Antibody substitutions against a CdiI immunity protein

The target is a CdiI immunity protein domain-containing protein from Paraburkholderia.

Target sequence: MKYYDLGQLIGGYFNEDFDYWGNTIEELVRACASGCTPEMINATVADIDRFKSDHAGNLDAAFEQEFGYQCDPTAWEQTTEAFLDKLKRLLLSE

Starting antibody Fv, numbered sequentially along each chain: VH: EVQLLESGGGLVQPGGSLRLSCAASGFNLDYLELNWVRQAPGKGLEWVSSISGNRGSTYYADSVKGRFTISRDNSKNTLYLQMNSLRAEDTAVYYCAGEYFPGIKMVWGQGTTVTVSS VL: DIQMTQSPSSLSASVGDRVTITCRSSQRINKFLNWYQQKPGKAPKLLIFVASILKSGVPSRFRGSGSETDFTLTISGLQPEDSATYYCQQTYSIPWTFGGGTKVEIK

Predicted complex (target, then binder):
């Protein structure tokens, strides 16, 4: 699928059961990364970059269409772009 | 809410065919790892087939290879199991199950019963 | 394929007892192991995932522990409603593989 690794992060950790893992974006990303290889982390970062490039100028609607079943970035007090940038930054610091 | 619901089970003669469906709701089917698991009467759980959320690769237990085909229709958010050349030993409750790899957010359906009998 | 060896195959215990069920994998699987409870005529119910995380709504008397190859489900203070068959499952790789099950009966 186009954004498989990003889909595992969002679908697996940023859903209604997020609090098994923590209460902050940082905690959720750390939980995901602890079970990831460096290759998986890099693939997730690449998916984030590709998602932003593919949907430039339409990012909010594209994110809602692709991941809106599980995740609304405004529930985390982020714009969609800020949310994706924060995920990328945190993944790279792992 | 993520939910899976199986249908299409029933009674069929040996050599017959059935198609099982598993309707998913509350998530994007494209990213889930999807599976069929069965349980024969009085027996344990047996993995039957998987379809990957990554590249759509399909995997089958040796006992069903060449007879069963797993597939998905993203437009209907539905997983299928086409079962051909059915045998008595295929009699079981069939469950669909999904996960985000590896075992994150596991979800199961309630099962549909397949009985293969003369 | 990763083989899952579950023991015992059955046990009988009294209300209030501590029971222990073990599951061993044929190769290292990190913590990617689930425990299920199944009652006759019902679908398996997820109790524990990632070896030790208790599913919401599951009583705290259930505890999972272990990693890599050796895993344990412990029920402390067995209750009548815990009479069921329990299965382990590895989620580390495809195909999923399950332990053979442990039937728990109340004396």
């Amino acid at each position: 699928m186009k954004y498989y690794d990003l889909g595992q992060l969002i679908g697996g950790y940023f859903n209604e059961d997020f609090d098994y893992w923590g209460n902050t974006i940082e905690e959720l990303v750390r939980a995901c990364a602890s079970g990831c290889t460096p290759e998986m982390i890099n693939a997730t970062v690449a998916d984030i970059d590709r998602f932003k490039s593919d949907h430039a100028g339409n990012l909010d609607a594209a994110f809602e269409q692709e991941f809106g079943y599980q995740c609304d970035p405004t529930a985390w007090e982020q714009t969609t772009e800020a949310f994706l940038d924060k995920l990328k930054r945190l993944l790279l610091s792992e | 809410e993520v939910q899976l619901l199986e249908s299409g089970g029933g009674l069929v003669q040996p050599g017959g065919s059935l198609r099982l469906s598993c309707a998913a709701s509350g998530f994007n089917l494209d990213y889930l790892e999807l599976n069929w698991v069965r349980q024969a009467p009085g027996k344990g759980l047996e993995w039957v087939s998987s379809i990957s959320g990554n590249r759509g690769s399909t995997y089958y237990a040796d006992s069903v290879k060449g007879r069963f085909t797993i597939s998905r229709d993203n437009s209907k958010n539905t997983l299928y199991l086409q079962m051909n050349s059915l045998r008595a030993e295929d009699t079981a409750v069939y469950y669909c199950a999904g996960e985000y790899f590896p075992g994150i957010k596991m979800v199961w359906g309630q099962g549909t019963t397949v009985t293969v009998s003369s | 394929d990763i083989q899952m060896t579950q023991s015992p195959s059955s046990l009988s215990a009294s209300v209030g007892d501590r029971v222990t069920i073990t599951c061993r994998s044929s190769q290292r699987i990190n913590k990617f192991l689930n425990w299920y409870q199944q009652k006759p005529g019902k679908a398996p119910k997820l109790l524990i995932f990632v070896a030790s995380i208790l599913k919401s709504g599951v009583p705290s008397r259930f505890r999972g522990s272990g990693s890599e190859t050796d895993f344990t489900l412990t029920i402390s203070g067995l209750q009548p409603e815990d009479s069921a068959t329990y299965y382990c499952q590895q989620t580390y790789s495809i195909p999923w593989t399950f332990g053979g099950g442990t039937k728990v009966e109340i004396k």

Every structure and binding outcome here is a computed prediction, not a measurement.

1. Problem: Heavy Asn28 grazes target Glu66, Tyr69 and Gln70, and heavy Asn54 packs against target Tyr4. What does heavy Asn28Tyr/Asn54Phe do? Solution: Predicted affinity decreases, so the starting design remains the parent sequence. Tyr28 rests on target Glu66 and Phe54 still meets Tyr4. Small polar groups may suit one or both sites better than rings.

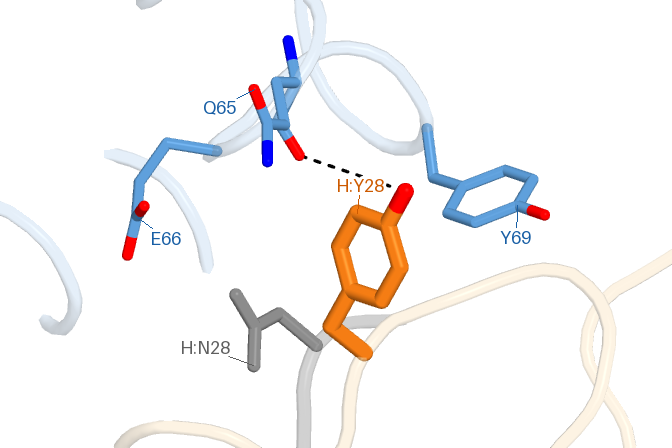
Heavy Asn28Tyr near target Gln65, Glu66 and Tyr69, with the old side chain gray, the new one orange and target residues blue. Throughout, dashed lines are the polar contacts of just the one model drawn; only those that persist from model to model count as bonds in the text.

2. Problem: Heavy Asp30 touches target Met1 and lies near the like charge of target Glu66. How does the longer Asp30Glu fare? Solution: It is a predicted loss and is dropped. Glu30 keeps Met1 and hydrogen-bonds to the backbone of target Lys2, while light Leu54 gains a backbone hydrogen bond to target Tyr20. These contacts do not explain the loss.

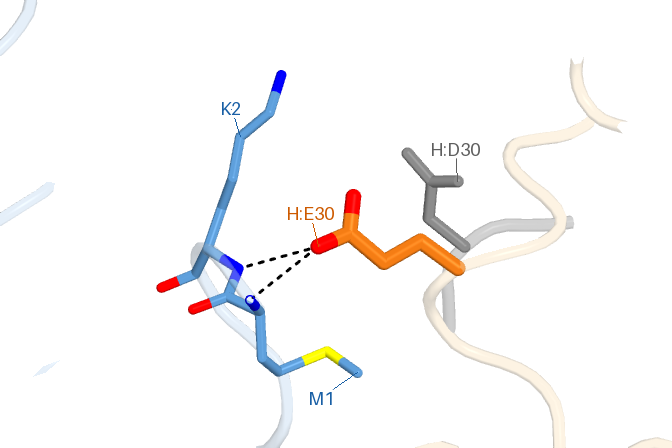
Heavy Asp30Glu with target Met1 and Lys2.

3. Problem: Light Leu54 only brushes target Tyr20. Does Leu54Ile matter? Solution: It is predicted to be harmless but no improvement, and the parent sequence stays. Isoleucine makes the same faint contact, so the target probably senses little of this side chain's shape.

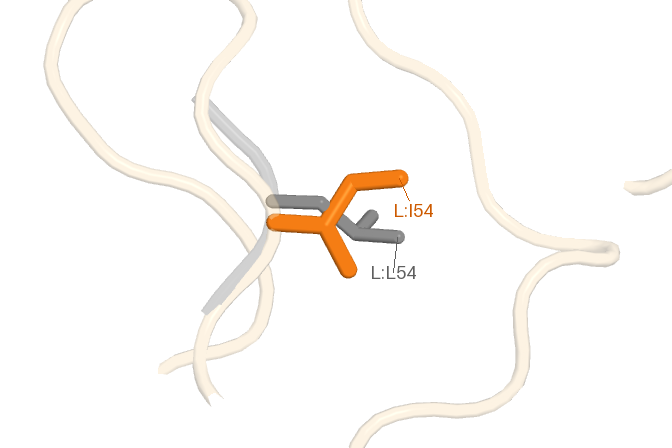
Light Leu54Ile, with no target residue near enough to draw.

4. Problem: Heavy Ser57 has no stable target contact, while heavy Ile104 packs against target Gly12, Tyr13 and Trp21. What follows from heavy Ser57Thr/Ile104Ser? Solution: Predicted affinity decreases sharply, and the mutant is discarded. Neither new residue holds a contact. Heavy Tyr31 and Phe101 lose their backbone hydrogen bonds to target Gln8, although heavy Tyr100 gains one. Losing hydrophobic cover over the aromatic patch is the likely cause, though neither substitution is tested alone.

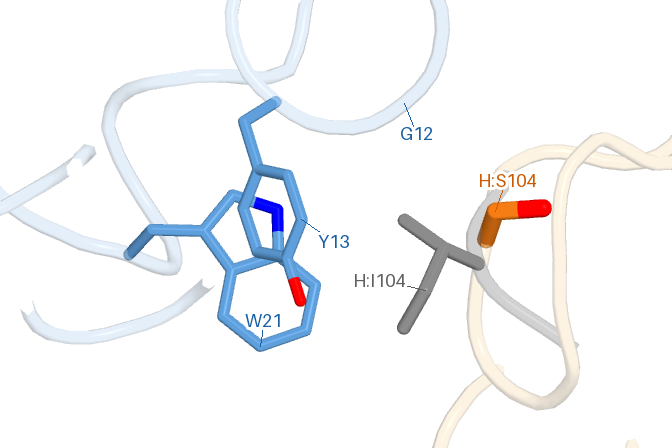
Heavy Ile104Ser with target Gly12, Tyr13 and Trp21.

5. Problem: Heavy Tyr31 packs against target Met1, Tyr3, Tyr4, Gly7, Glu66 and Phe67, hydrogen-bonds to Glu66 and makes a backbone hydrogen bond with Gln8. What happens with Tyr31Thr? Solution: The predicted loss is large, and tyrosine stays. The mutant cannot be placed reliably on the target. Threonine has a hydroxyl but presumably lacks the reach and broad surface needed to span this site.

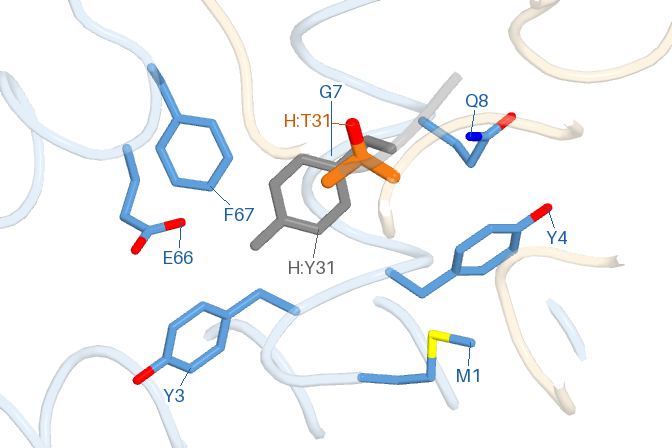
Heavy Tyr31Thr with target Met1, Tyr3, Tyr4, Gly7, Gln8, Glu66 and Phe67.

6. Problem: Heavy Glu33 packs against and hydrogen-bonds to target Tyr4, and heavy Arg55 grazes target Met1. How does heavy Glu33Met/Arg55Lys compare? Solution: The pair is predicted to be very harmful and is not kept. No dependable binding arrangement emerges. Methionine cannot replace a carboxylate as a hydrogen-bond partner, making it the likelier culprit, but Lys55 may contribute.

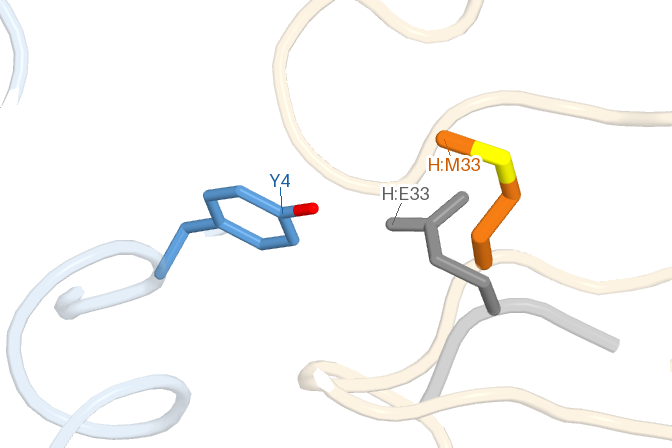
Heavy Glu33Met with target Tyr4.

7. Problem: Heavy Asp30 sits against target Met1, close to the negative charge of target Glu66. What does the uncharged Asp30Ile do? Solution: Predicted affinity decreases greatly, so aspartate remains. Ile30 shifts onto target Lys2, and heavy Phe101 gains packing on target Gln8, Tyr13 and Cys32. The contacts offer no clear explanation, but since glutamate also fares worse, a short polar side chain may suit this loop position.

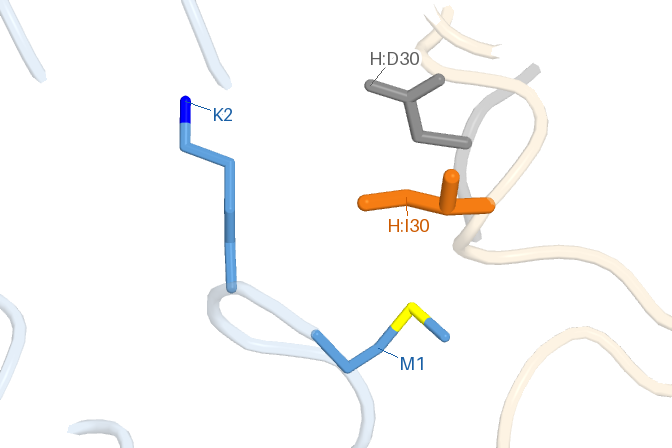
Heavy Asp30Ile with target Met1 and Lys2.

8. Problem: Heavy Tyr31 bridges the target's N-terminal residues and its Glu66 and Phe67, while heavy Ile104 covers target Gly12, Tyr13 and Trp21. What comes of heavy Tyr31Ser/Ile104Pro? Solution: A large predicted loss leaves the parent sequence unchanged. The mutant's placement is uncertain. Serine removes the ring, as threonine does, and proline constrains the loop backbone, so either could be responsible.

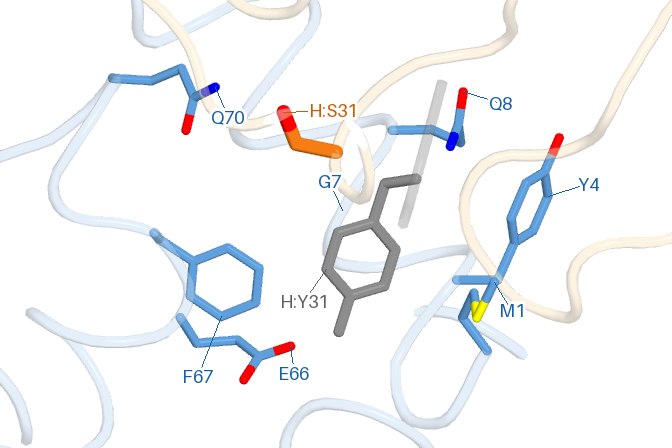
Heavy Tyr31Ser, overlaid on the parent sequence's pose, with target Met1, Tyr4, Gly7, Gln8, Glu66, Phe67 and Gln70.

9. Problem: Heavy Glu33 meets target Tyr4 through packing and a hydrogen bond. What is the effect of the shorter Glu33Asp? Solution: Predicted affinity increases, and this mutant becomes the parent sequence. Asp33 keeps the hydrogen bond. Heavy Asn28 now hydrogen-bonds to target Glu66, and heavy Phe101 gains packing on target Gln8 and Tyr13. The shorter acid may let neighboring loops settle more snugly.

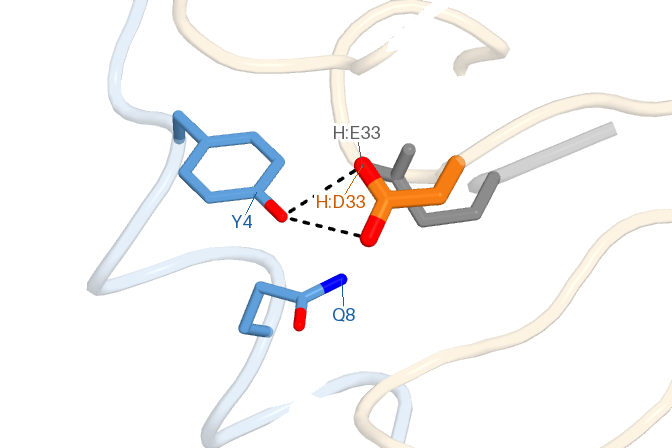
Heavy Glu33Asp with target Tyr4 and Gln8.

10. Problem: Heavy Gly26 skims target Tyr69. Heavy Phe101 packs against target Gln8, Tyr13, Cys32, Cys36 and Met40, with a backbone hydrogen bond to Gln8. How does heavy Gly26Leu/Phe101Tyr fare? Solution: It is a predicted gain, and both substitutions enter the parent sequence. Leu26 packs on Tyr69. Tyr101 keeps the old contacts, adds packing on target Leu9 and hydrogen-bonds to its backbone. Elsewhere, light Ser56 gains a hydrogen bond to target Asp17. The added hydrophobic surface and the well-placed hydroxyl could both help.

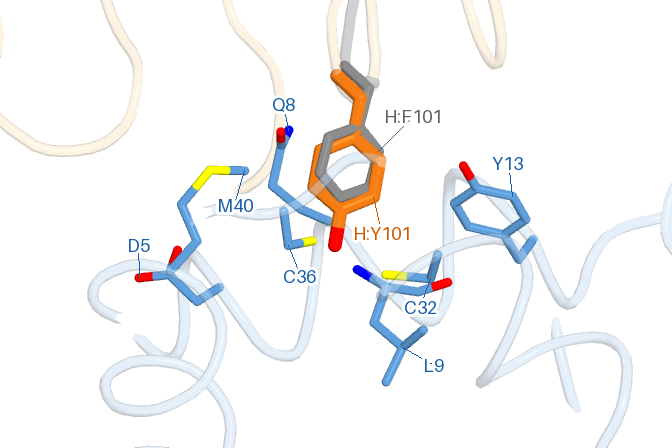
Heavy Phe101Tyr with target Asp5, Gln8, Leu9, Tyr13, Cys32, Cys36 and Met40.

11. Problem: Heavy Tyr101 reaches the backbone of target Leu9, and heavy Ile104 lies over target Gly12, Tyr13 and Trp21. What does heavy Tyr101Phe/Ile104Val do? Solution: The pair is predicted to be harmful and is set aside. Val104 keeps all its partners, but Phe101 retains only packing on target Met40 and the backbone bond to target Gln8. Light Lys55 also loses a salt bridge to target Glu16. The hydroxyl may hold the ring in its pocket, although the smaller valine could share the blame.

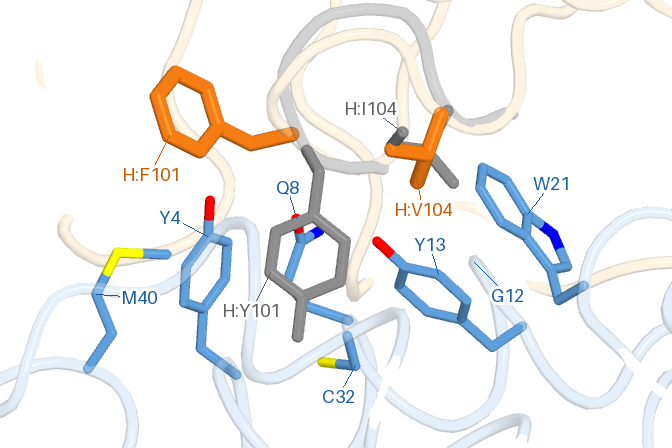
Heavy Tyr101Phe/Ile104Val with target Tyr4, Gln8, Gly12, Tyr13, Trp21, Cys32 and Met40.

12. Problem: Heavy Asp33 hydrogen-bonds to target Tyr4. With heavy Leu26 and Tyr101 present, what does the reversal Asp33Glu do? Solution: Predicted affinity decreases, and aspartate is retained. Glu33 still bonds to Tyr4, but light Lys55 and Ser56 lose their links to target Glu16 and Asp17, respectively. The extra length may nudge the whole antibody out of its preferred position.

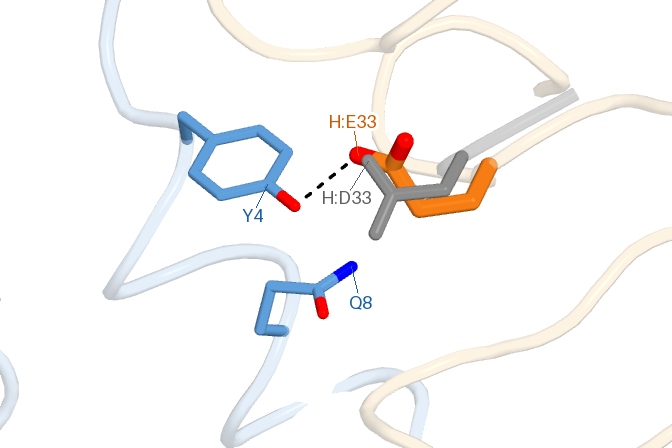
Heavy Asp33Glu with target Tyr4 and Gln8.

13. Problem: Heavy Tyr101 sits among target Gln8, Leu9, Tyr13, Cys32, Cys36 and Met40, and heavy Ile104 covers target Gly12, Tyr13 and Trp21. How does heavy Tyr101Trp/Ile104Leu compare? Solution: The predicted loss is large, so neither is kept. Leu104 preserves its contacts. Trp101 keeps the backbone bond to Gln8 but packs only on target Gly35 and Met40, losing the Leu9 hydrogen bond. The double ring is probably too bulky, though leucine's role is not isolated.

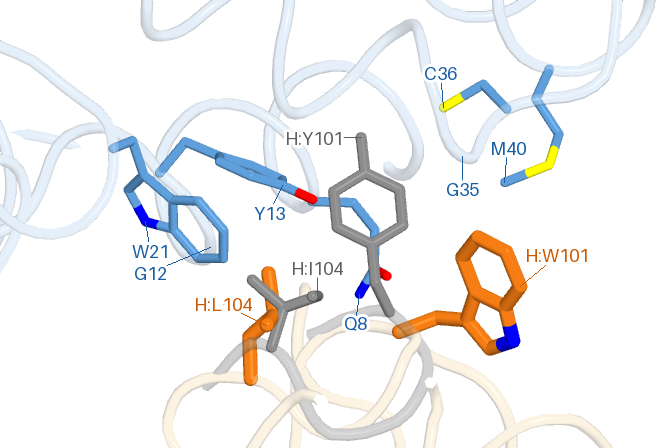
Heavy Tyr101Trp/Ile104Leu with target Gln8, Gly12, Tyr13, Trp21, Gly35, Cys36 and Met40.

14. Problem: Heavy Tyr101 occupies the largely nonpolar pocket by target Leu9 and Met40, and heavy Ile104 touches target Gly12, Tyr13 and Trp21. What about heavy Tyr101Arg/Ile104Leu? Solution: This mutant is predicted to be very harmful and is dropped. Arg101 only skims the pocket and makes neither of tyrosine's hydrogen bonds, while Leu104 loses Gly12. A flexible, charged side chain is probably a poor match here, though leucine may again contribute.

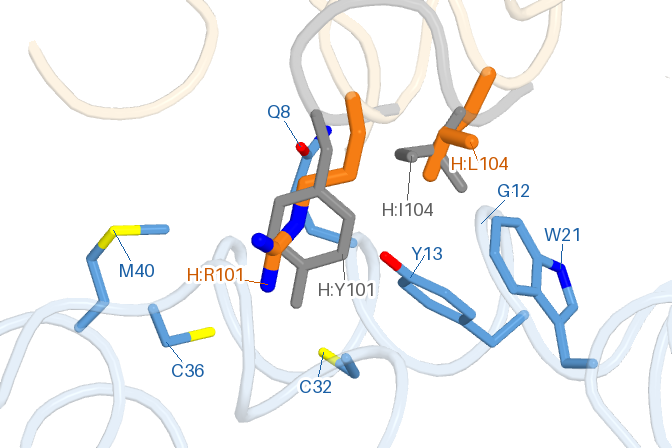
Heavy Tyr101Arg/Ile104Leu with target Gln8, Gly12, Tyr13, Trp21, Cys32, Cys36 and Met40.

15. Problem: Heavy Asp33 offers its carboxylate to target Tyr4. What happens when Asp33Gly removes the side chain? Solution: Predicted affinity decreases steeply, and the parent sequence stands. Gly33 hardly reaches Tyr4, and light Ser56 loses its bond to target Asp17. Aspartate's advantage over glutamate therefore seems to need a hydrogen-bonding group as well as small size.

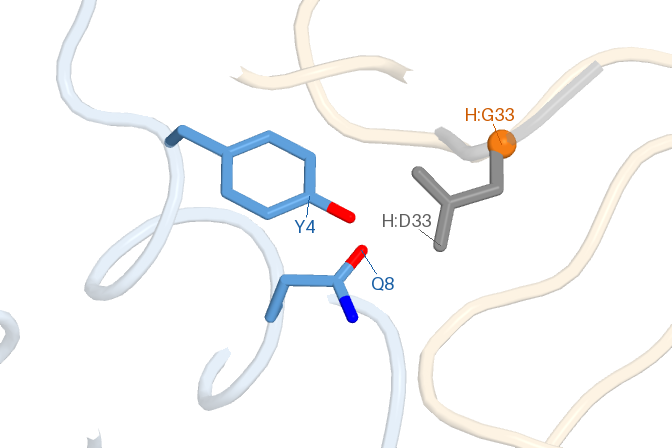
Heavy Asp33Gly with target Tyr4 and Gln8.

16. Problem: Light Phe32 has no stable target contact, and light Ser56 hydrogen-bonds to target Asp17. What does light Phe32Tyr/Ser56Met do? Solution: The pair is predicted to be helpful and joins the parent sequence. Tyr32 brushes target Gly35, and Met56 makes a backbone hydrogen bond with target Tyr20. Heavy Tyr100 regains packing on target Gln8, while light Lys55 loses its salt bridge to target Glu16. These small shifts do not clearly explain the gain or credit either substitution.

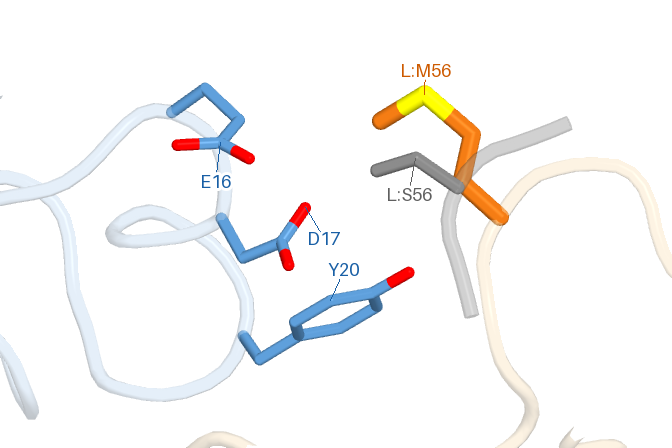
Light Ser56Met with target Glu16, Asp17 and Tyr20.

The best design carries heavy Gly26Leu/Glu33Asp/Phe101Tyr and light Phe32Tyr/Ser56Met. Its interface is modelled with confidence, and it shows a large predicted gain over the start.

Final sequence: VH: EVQLLESGGGLVQPGGSLRLSCAASLFNLDYLDLNWVRQAPGKGLEWVSSISGNRGSTYYADSVKGRFTISRDNSKNTLYLQMNSLRAEDTAVYYCAGEYYPGIKMVWGQGTTVTVSS VL: DIQMTQSPSSLSASVGDRVTITCRSSQRINKYLNWYQQKPGKAPKLLIFVASILKMGVPSRFRGSGSETDFTLTISGLQPEDSATYYCQQTYSIPWTFGGGTKVEIK

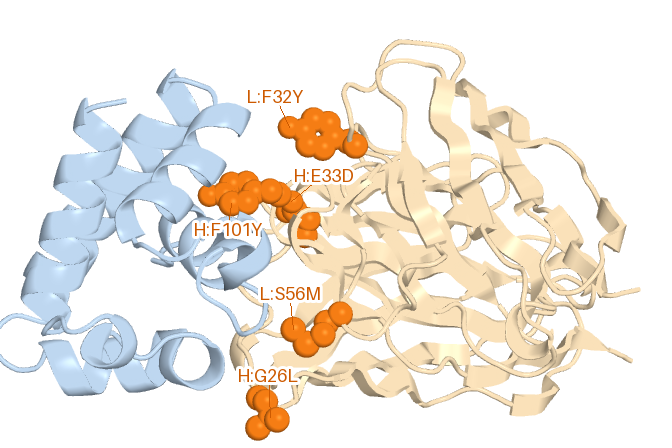
The whole final complex, with the target pale blue, the antibody pale orange and side chains that differ from the start as orange spheres.

The predictions favor tyrosine at heavy 31, spanning target Tyr3, Tyr4, Phe67 and Glu66, and at heavy 101, filling the pocket by target Tyr13 and Met40 while bonding to the Leu9 backbone. They favor the short acid aspartate at heavy 33, facing target Tyr4, and hydrophobic isoleucine at heavy 104, over target Tyr13 and Trp21. Heavy Leu26 and light Tyr32 and Met56 are favored too, though each arrives in a pair.

The modelled interface also relies on contacts whose side chains are never varied. Heavy Tyr100 covers target Gly11 and Gly12, light Phe49 and Ile53 pack on target Tyr20 and Trp21, and heavy Lys105 offers positive charge to target Glu16 and Asp17.

The predictions argue against shrinking heavy Tyr31, lengthening or removing the acid at heavy 33, and replacing heavy Asp30 with glutamate or isoleucine. From paired substitutions, they also discourage tryptophan or arginine at heavy 101, serine or proline at heavy 104, and rings at heavy 28 and 54 together.